The target is the ATP-dependent Clp protease proteolytic subunit from the Terrabacteria group.

Target sequence: MNIIPTVIEKSSNKEYAYDLYSRLLEDRIIFLCGEINDYTANIIISELLFLDNKNHEKIYIYINSPGGVITSGMAIYDTIKYIESPVVTIGLGMCASMGAFLLSSGDERFALENTEIMIHQPLGGAQGQATDIKIAAEHIIKLKEKLNKILSKNTKQPLDKIYNDTERDNFLSAQEAMEYGLIDKVIKEN

Starting minibinder: MTREEQIAQVFEEMAVVRRFMRRATKRLIDTDDPEDRKRQIEIIRALASLQQDLMEELEELLQ

Computed backbone of the complex, before any changes:
């Protein structure tokens, strides 16, 4: 999923490839659609850094994602918080797991009315494929606590409530997600 | 059309999608008119679907 860097590397004219890349991003729209993994995260991070280097106007991220690899989602999160440009997140379709986490992490956070939003605690399976069970278990516990602290901060919900509400898959309508504090506004069709 | 030219065309189409997405996004956030809001939501949904189709086309070209 490193499509843009691959096009630049394969091009016989790198100035032309850079021009294509610049035109693609000129309007400061980023699509986070589909599963989050190292490939999609690298694309999103590269786009965020490129846009932030151009100027510090708002960047808009459309999110339609079932989630994915926790550490990849955290890398996107860290980049959003690192850059100076304000990030507007806009949910559509489904924002689940790390998708919901990233949706809640924008400076301004919207969702279309029929967006489904799902939160749950980490159950392992991100980078937790290490064969050392003790190290993997401790890593997963630390990731869970980090994610829940951030969710608590993003939603202004008490940490123990976040822990309880993410114990199982917790599906929210866009309106319920706004009331919970995951987004700032539901964009209603009517 | 060569493979490289096909890839460049997909990038240009994706840039157009992002251009119209930005315009629709600005209208959606700024408007107080419910009919305009409904129209911009319809446009955003269509553009998101087209973006998905273009990404699939690009992935096939890069195999």
């Amino acid at each position: 999923m490193n499509i843009i860097p691959t096009v630049i590397e394969k091009s016989s004219n790198k100035e032309y490839a850079y021009d294509l890349y610049s035109r693609l991003l000129e309007d400061r729209i980023i699509f986070l659609c589909g599963e989050i993994n190292d490939y999609t995260a690298n694309i999103i991070i590269s786009e965020l850094l490129f846009l932030d280097n151009k100027n510090h106007e708002k960047i808009y991220i459309y999110i339609n994602s079932p989630g994915g690899v926790i550490t990849s989602g955290m890398a996107i999160y860290d980049t959003i918080k690192y850059i100076e440009s304000p990030v507007v997140t806009i949910g559509l379709g489904m924002c689940a797991s790390m998708g919901a986490f990233l949706l809640s992490s924008g400076d301004e956070r919207f969702a279309l009315e029929n967006t489904e939003i799902m939160i749950h605690q980490p159950l392992g399976g991100a980078q937790g494929q290490a064969t050392d069970i003790k190290i993997a278990a401790e890593h997963i516990i630390k990731l869970k606590e980090k994610l829940n602290k951030i969710l608590s901060k993003n939603t202004k919900q008490p940490l123990d409530k976040i822990y309880n509400d993410t114990e199982r898959d917790n599906f929210l309508s866009a309106q319920e997600a706004m009331e919970y504090g995951l987004i700032d506004k539901v964009i209603k069709e009517n | 059309m060569t493979r490289e030219e096909q890839i460049a065309q997909v990038f240009e189409e994706m840039a157009v999608v992002r251009r119209f997405m930005r315009r629709a996004t600005k209208r959606l956030i700024d408007t107080d008119d419910p009919e305009d809001r409904k129209r911009q939501i319809e446009i955003i949904r269509a553009l998101a679907s087209l973006q998905q189709d273009l990404m699939e086309e690009l992935e096939e070209l890069l195999q």

Every structure and binding outcome here is a computational prediction, and none has been measured in the lab.

Problem: What does Q51K, in the binder's second helix, do to the starting design?

Solution: Predicted affinity decreases sharply. Q51 rests against the target's F31, and with lysine there the binder can no longer be placed reliably. A positive charge may suit this hydrophobic spot less well than a neutral amide. The starting design remains the current lead.

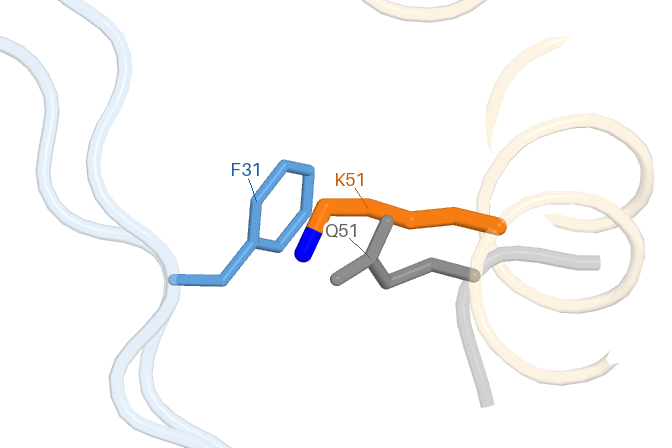
Q51K beside target F31, with the old side chain in gray, the new one in orange and target residues in blue. Here and below, any dashes link polar atoms that lie close in one sampled model; some don't hold up in repeat predictions, and the text doesn't count them.

Problem: How does E12W+M14V+R22H, all in the first helix, fare?

Solution: This mutant is predicted to bind far worse, with no dependable bound structure. In the current lead, E12 forms a salt bridge with target R23, M14 touches target L24, and R22 hydrogen-bonds to the target's D27 backbone while lying against its I29 and Y60. Disturbing any of these could be responsible.

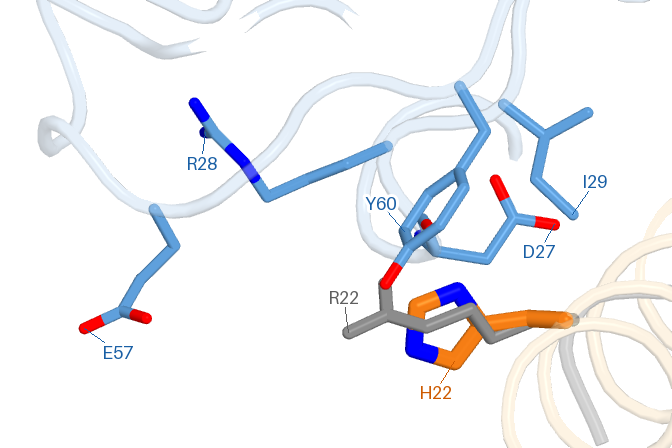
R22H among target D27, R28, I29 and Y60.

Problem: What happens with Q51R+E59I in the second helix?

Solution: The pair is predicted to be severely damaging. Q51 and E59 normally meet target F31 and I3, respectively, but the mutant has no clear binding position. Both mutants with a positive charge at 51 now point the same way, although E59I could contribute here.

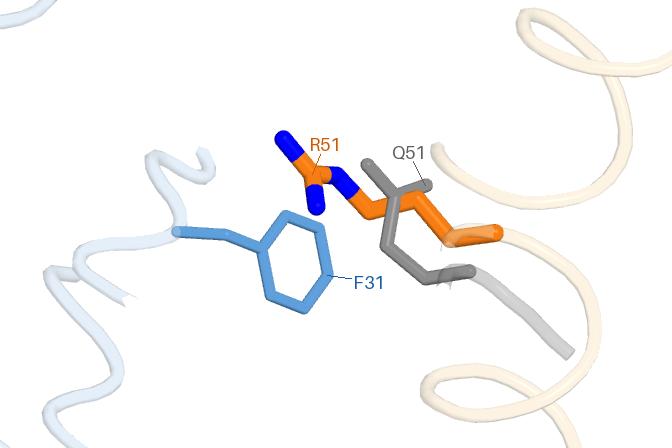
Q51R next to target F31.

Problem: Does K38R, also in the second helix, make a difference?

Solution: Predicted affinity stays about the same. K38 only grazes target E189, whereas arginine hydrogen-bonds to N190, the target's last residue. A bond to a chain end, probably mobile and exposed to water, may be worth little. The change is not kept.

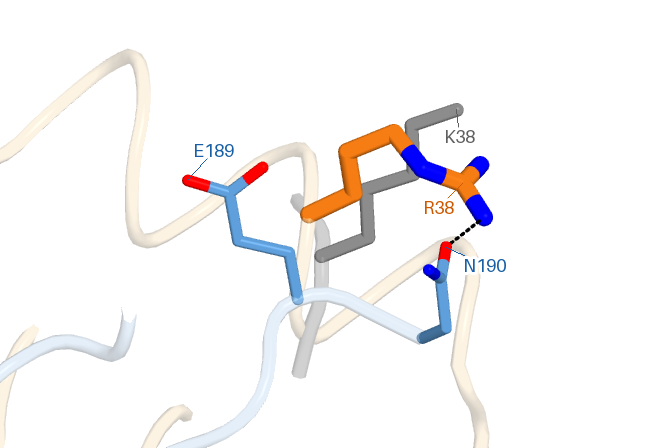
K38R near target E189 and N190.

Problem: What comes of F11Y+R22P in the first helix?

Solution: The modelled interface deteriorates badly, leaving no trustworthy arrangement to inspect. In the current lead, F11 nestles among target I4, V7, L20 and L24, and R22 holds the target's D27 backbone. Proline is the natural suspect because it disrupts helices, but this mutant cannot separate the two changes.

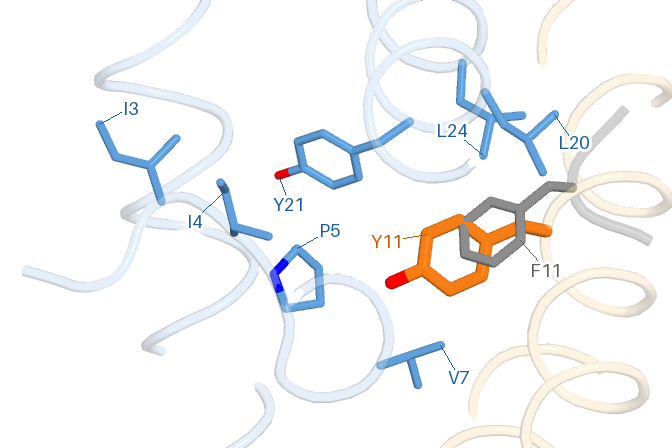
F11Y with target I4, V7, L20, L24 and their neighbors.

Problem: Where does A8I+R45A+E59Q, spanning both helices, leave the design?

Solution: The trio is predicted to be tolerated, with no real gain, and is set aside. I8 keeps alanine's contact with target Y16 and also reaches L20. Meanwhile, A45 gives up the salt bridge to target E189, and Q59 trades packing against target I3 for glancing contact with I3 and Y39. Gains and losses may cancel, or each may be small.

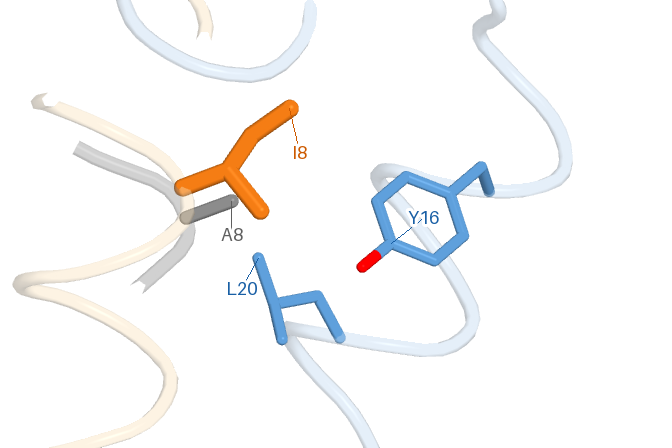
A8I alongside target Y16 and L20.

Problem: What is the effect of L28F, late in the first helix?

Solution: The modelled interaction gets weaker. L28 leans on target I187, and with phenylalanine the binder's placement becomes uncertain. Both side chains are hydrophobic, so the likely difficulty is fitting a larger, rigid ring.

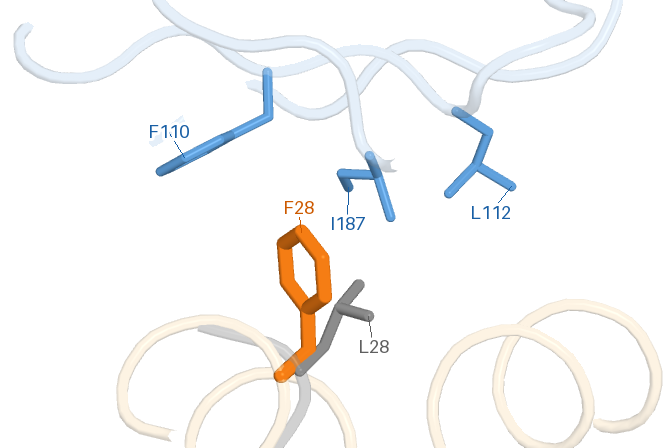
L28F near target F110, L112 and I187.

Problem: And what about I29L, one binder position along?

Solution: Predicted affinity increases greatly, and this mutant becomes the current lead. Isoleucine only skims target Y60 and F110, while leucine settles against F110. The two are the same size, but leucine branches farther from the backbone, which may help it meet the ring and generally suits a helix better.

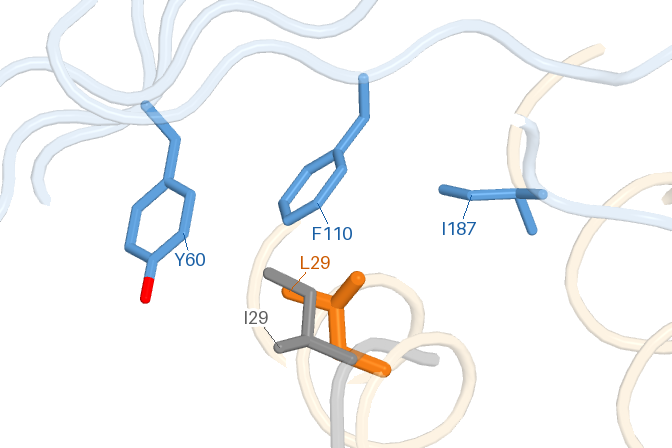
Binder I29L with target Y60, F110 and I187.

Problem: How does the current lead respond to E12Y+R18Y+M21K in the first helix?

Solution: It is predicted to bind much worse, and no convincing complex emerges. The changes remove the charges that pair E12 with target R23 and R18 with target E47. They also put a charge where M21 lies against target I29, F31 and Y62. Each is a plausible cost, though their shares are unknown.

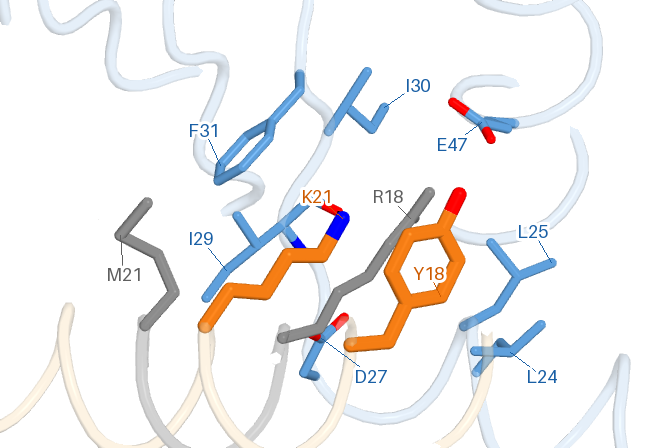
R18Y and M21K facing target L24, I29, F31 and E47.

Problem: What does A8M+F11N+T25I do along the same helix?

Solution: The modelled interaction gets far weaker, with the binder's position unresolved. A8 originally touches target Y16. Asparagine replaces the ring that covers target I4, V7 and L24 with a small polar group, and isoleucine lacks the hydroxyl with which T25, beside target Y60, can bond to target Y62. Either loss might matter, but neither is tested alone.

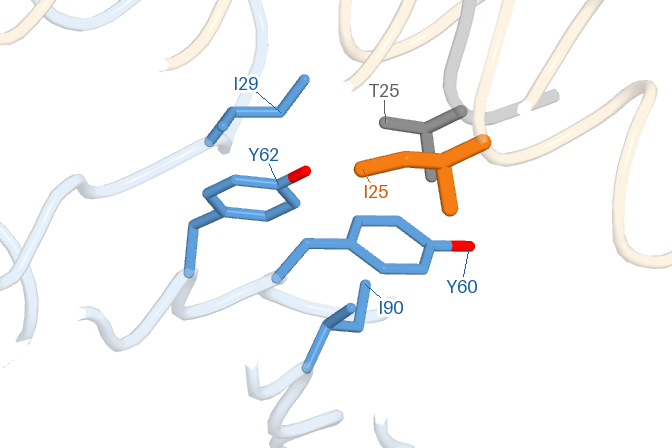
T25I beside target I29, Y60, Y62 and I90.

Problem: What does F11Y do by itself?

Solution: The change is predicted to be advantageous and joins the current lead. Tyrosine keeps the contacts with target I4 and V7 and packs against L20 in place of L24. That modest shift does not clearly explain the gain. The result does suggest that proline was the trouble in F11Y+R22P, although that mutant also lacked I29L.

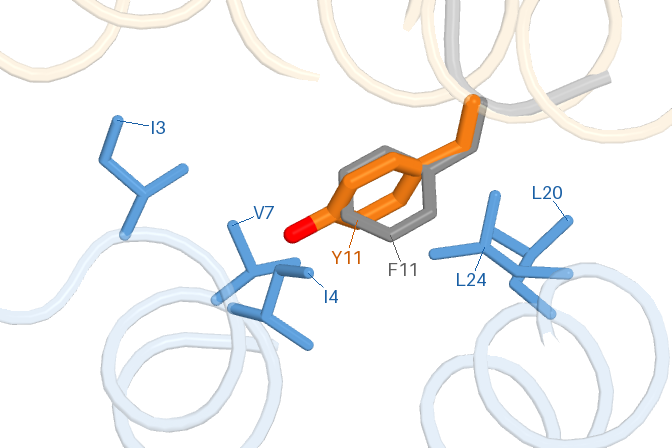
F11Y among target I3, I4, V7, L20 and L24.

Problem: How does A8I+A15I, two turns apart on the first helix, play out?

Solution: The modelled interface improves, and both changes are carried forward. The alanines hardly reach the target, whereas I8 presses on its Y16 and I15 on its R23 and L24, though binder E12 loses contact with target L20. The larger side chains probably fill spare room, but the credit belongs to the pair.

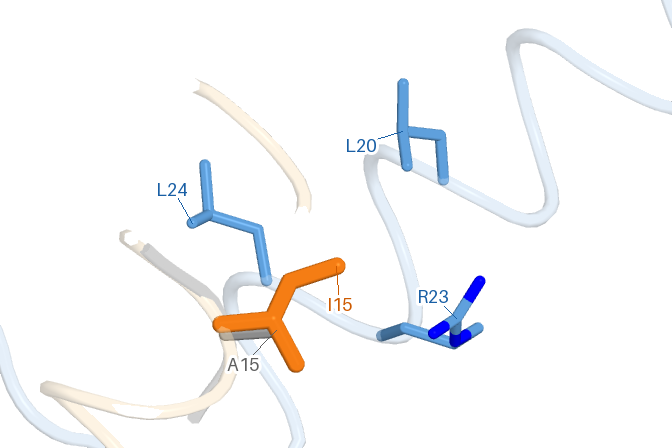
A15I next to target L20, R23 and L24.

Problem: What follows from M21A+R22Y in the first helix together with Q52M in the second?

Solution: This mutant is predicted to bind better and takes over as the current lead. A21 keeps target F31 but releases target I29 and Y62. Y22 loses arginine's backbone hydrogen bond, yet still covers target D27, I29 and Y60 and adds R28. M52 brushes target C33, as glutamine did, and also N64.

Nearby contacts shift too: I8 and E12 gain target L20, Y11 swaps that residue for target I3, and R18 leaves target F31. A small residue beside a broad ring may let the helix reseat, though no change is isolated.

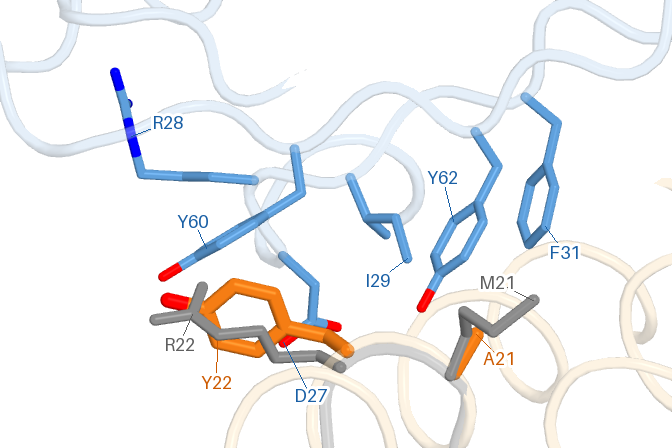
R22Y and M21A with target D27, R28, I29, F31, Y60 and Y62.

Problem: Does D36T+R37K+A46G, in the second helix, alter the picture?

Solution: Predicted affinity is essentially unchanged, so the current lead stands. Positions 36 and 46 have no lasting target contact before or after. R37 lies against target I187 and bonds to the K188 backbone, while lysine merely skirts target K188 and E189. Again, contacts with this tail seem to count for little.

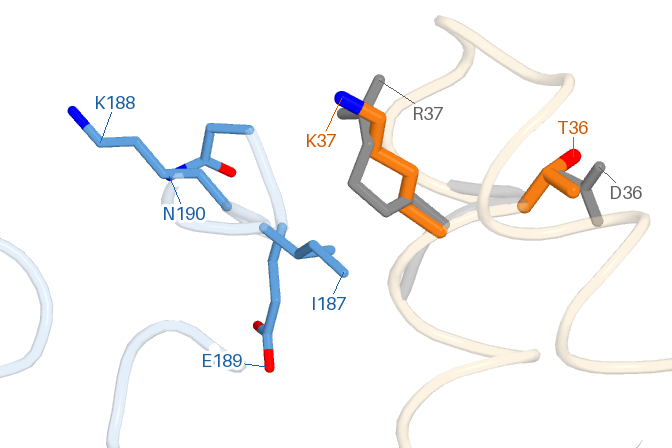
R37K and D36T near target I187, K188, E189 and N190.

Problem: What happens with R18H, midway along the first helix?

Solution: Predicted affinity decreases. Histidine hydrogen-bonds to the backbones of target L24 and I29 and touches L24 and F31, but arginine's salt bridge to target E47 is gone. Binder Y11, E12 and Y22 also shed contacts. Shorter and mostly neutral, histidine apparently cannot replace arginine's reach and charge, so R18 stays.

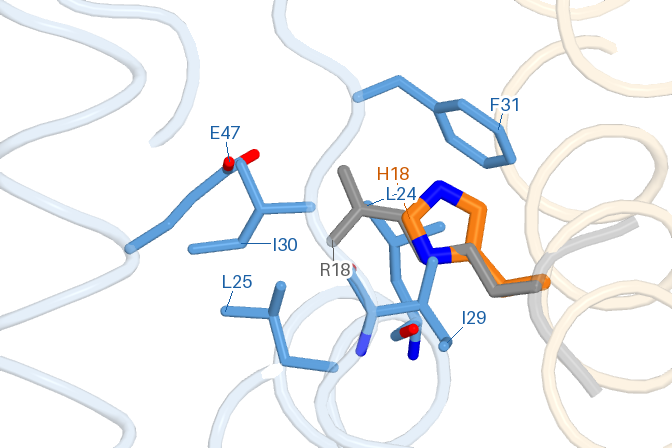
R18H surrounded by target L24, I29, F31 and E47.

Problem: What does the reversal Y11F do at this stage?

Solution: It is predicted to be tolerated, with no clear difference, and Y11 is retained. Phenylalanine loses the hydrogen bonds that tyrosine now makes to the target's I3 and I4 backbone but packs among its I4, V7, L20 and L24. New contacts from binder E4 to target S12 and binder E59 to target I3 may compensate. Tyrosine's earlier advantage seems to depend on its surroundings.

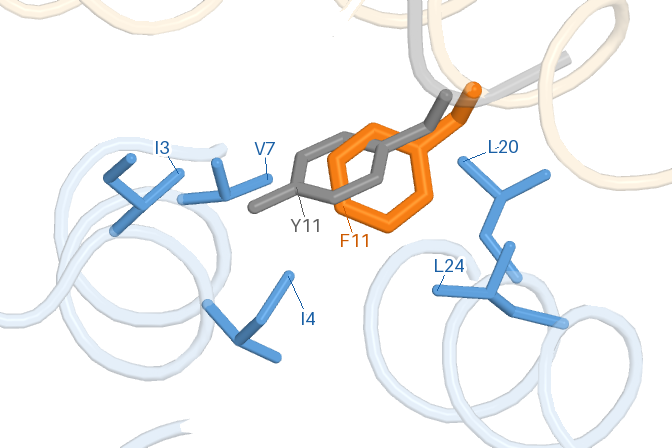
Y11F with target I3, I4, V7, L20 and L24.

Problem: How does I15E+A21T+K26Q, in the first helix, compare?

Solution: The modelled interface deteriorates sharply. Where I15 packed against target R23 and L24, glutamate brings a negative charge close to target E26 and D27. T21 adds target I29 and Y62 to its contacts, and Q26 hydrogen-bonds to target Y60 where lysine rested on it. Farther away, I8 loses target Y16 and Y11 loses target I3. Charge repulsion is the likeliest cause, though I15E is not tested alone.

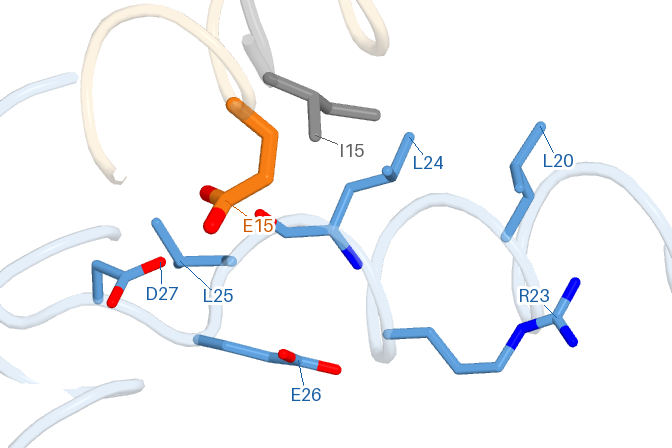
I15E near target R23, L24, E26 and D27.

Problem: What does L58K+L62F do at the end of the second helix?

Solution: The modelled interaction holds about level, and the pair is not adopted. Both leucines touch target I3. K58 lets go and only grazes target Y39, while F62 spans target I3 and V7. I15 gains target L20, but Y11 loses its backbone bonds and its contact with target V7. These shifts may offset one another.

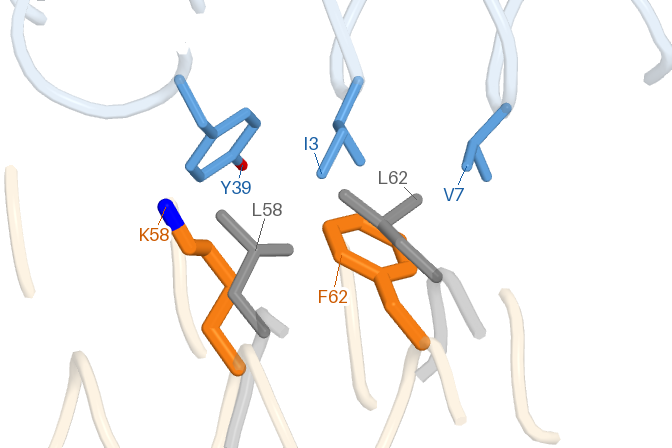
L62F and L58K beside target I3, V7 and Y39.

The best design overall carries A8I+F11Y+A15I+M21A+R22Y+I29L+Q52M. It is predicted to bind far better than the starting design, and its interface is modelled with confidence.

Final sequence: MTREEQIIQVYEEMIVVRRFAYRATKRLLDTDDPEDRKRQIEIIRALASLQMDLMEELEELLQ

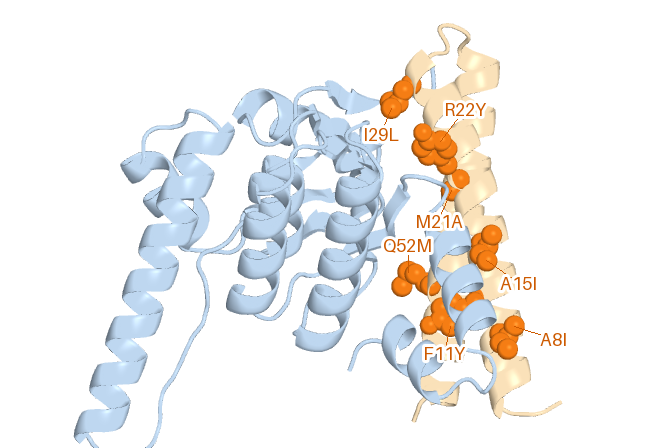
The whole final complex, with the target in pale blue, the binder in pale orange and side chains that differ from the start as orange spheres.

Against this target, the predictions favor a first helix that carries most of the interface through hydrophobic packing. They support an aromatic ring at binder position 11, either tyrosine or phenylalanine, against target I4, V7 and L24. Leucine at 29, against target F110, gives the largest gain from a single change. Isoleucines at 8 and 15 are favored as a pair, and alanine at 21, tyrosine at 22 and methionine at 52 as a set.

Among the binder's polar residues, the clearest case is for arginine at 18, reaching target E47. The best design also keeps E12 paired with target R23, R19 with target E26 and D27, and T25 with target Y62, although their separate worth is untested. Polar contacts with the target's C-terminal tail appear more negotiable.

The predictions argue against lysine at binder position 51, histidine at 18 and phenylalanine at 28. With less certainty, because these came in combinations, they also discourage arginine at 51, proline at 22, lysine at 21, a small polar residue at 11, and a negative charge at 15 beside the target's acidic loop.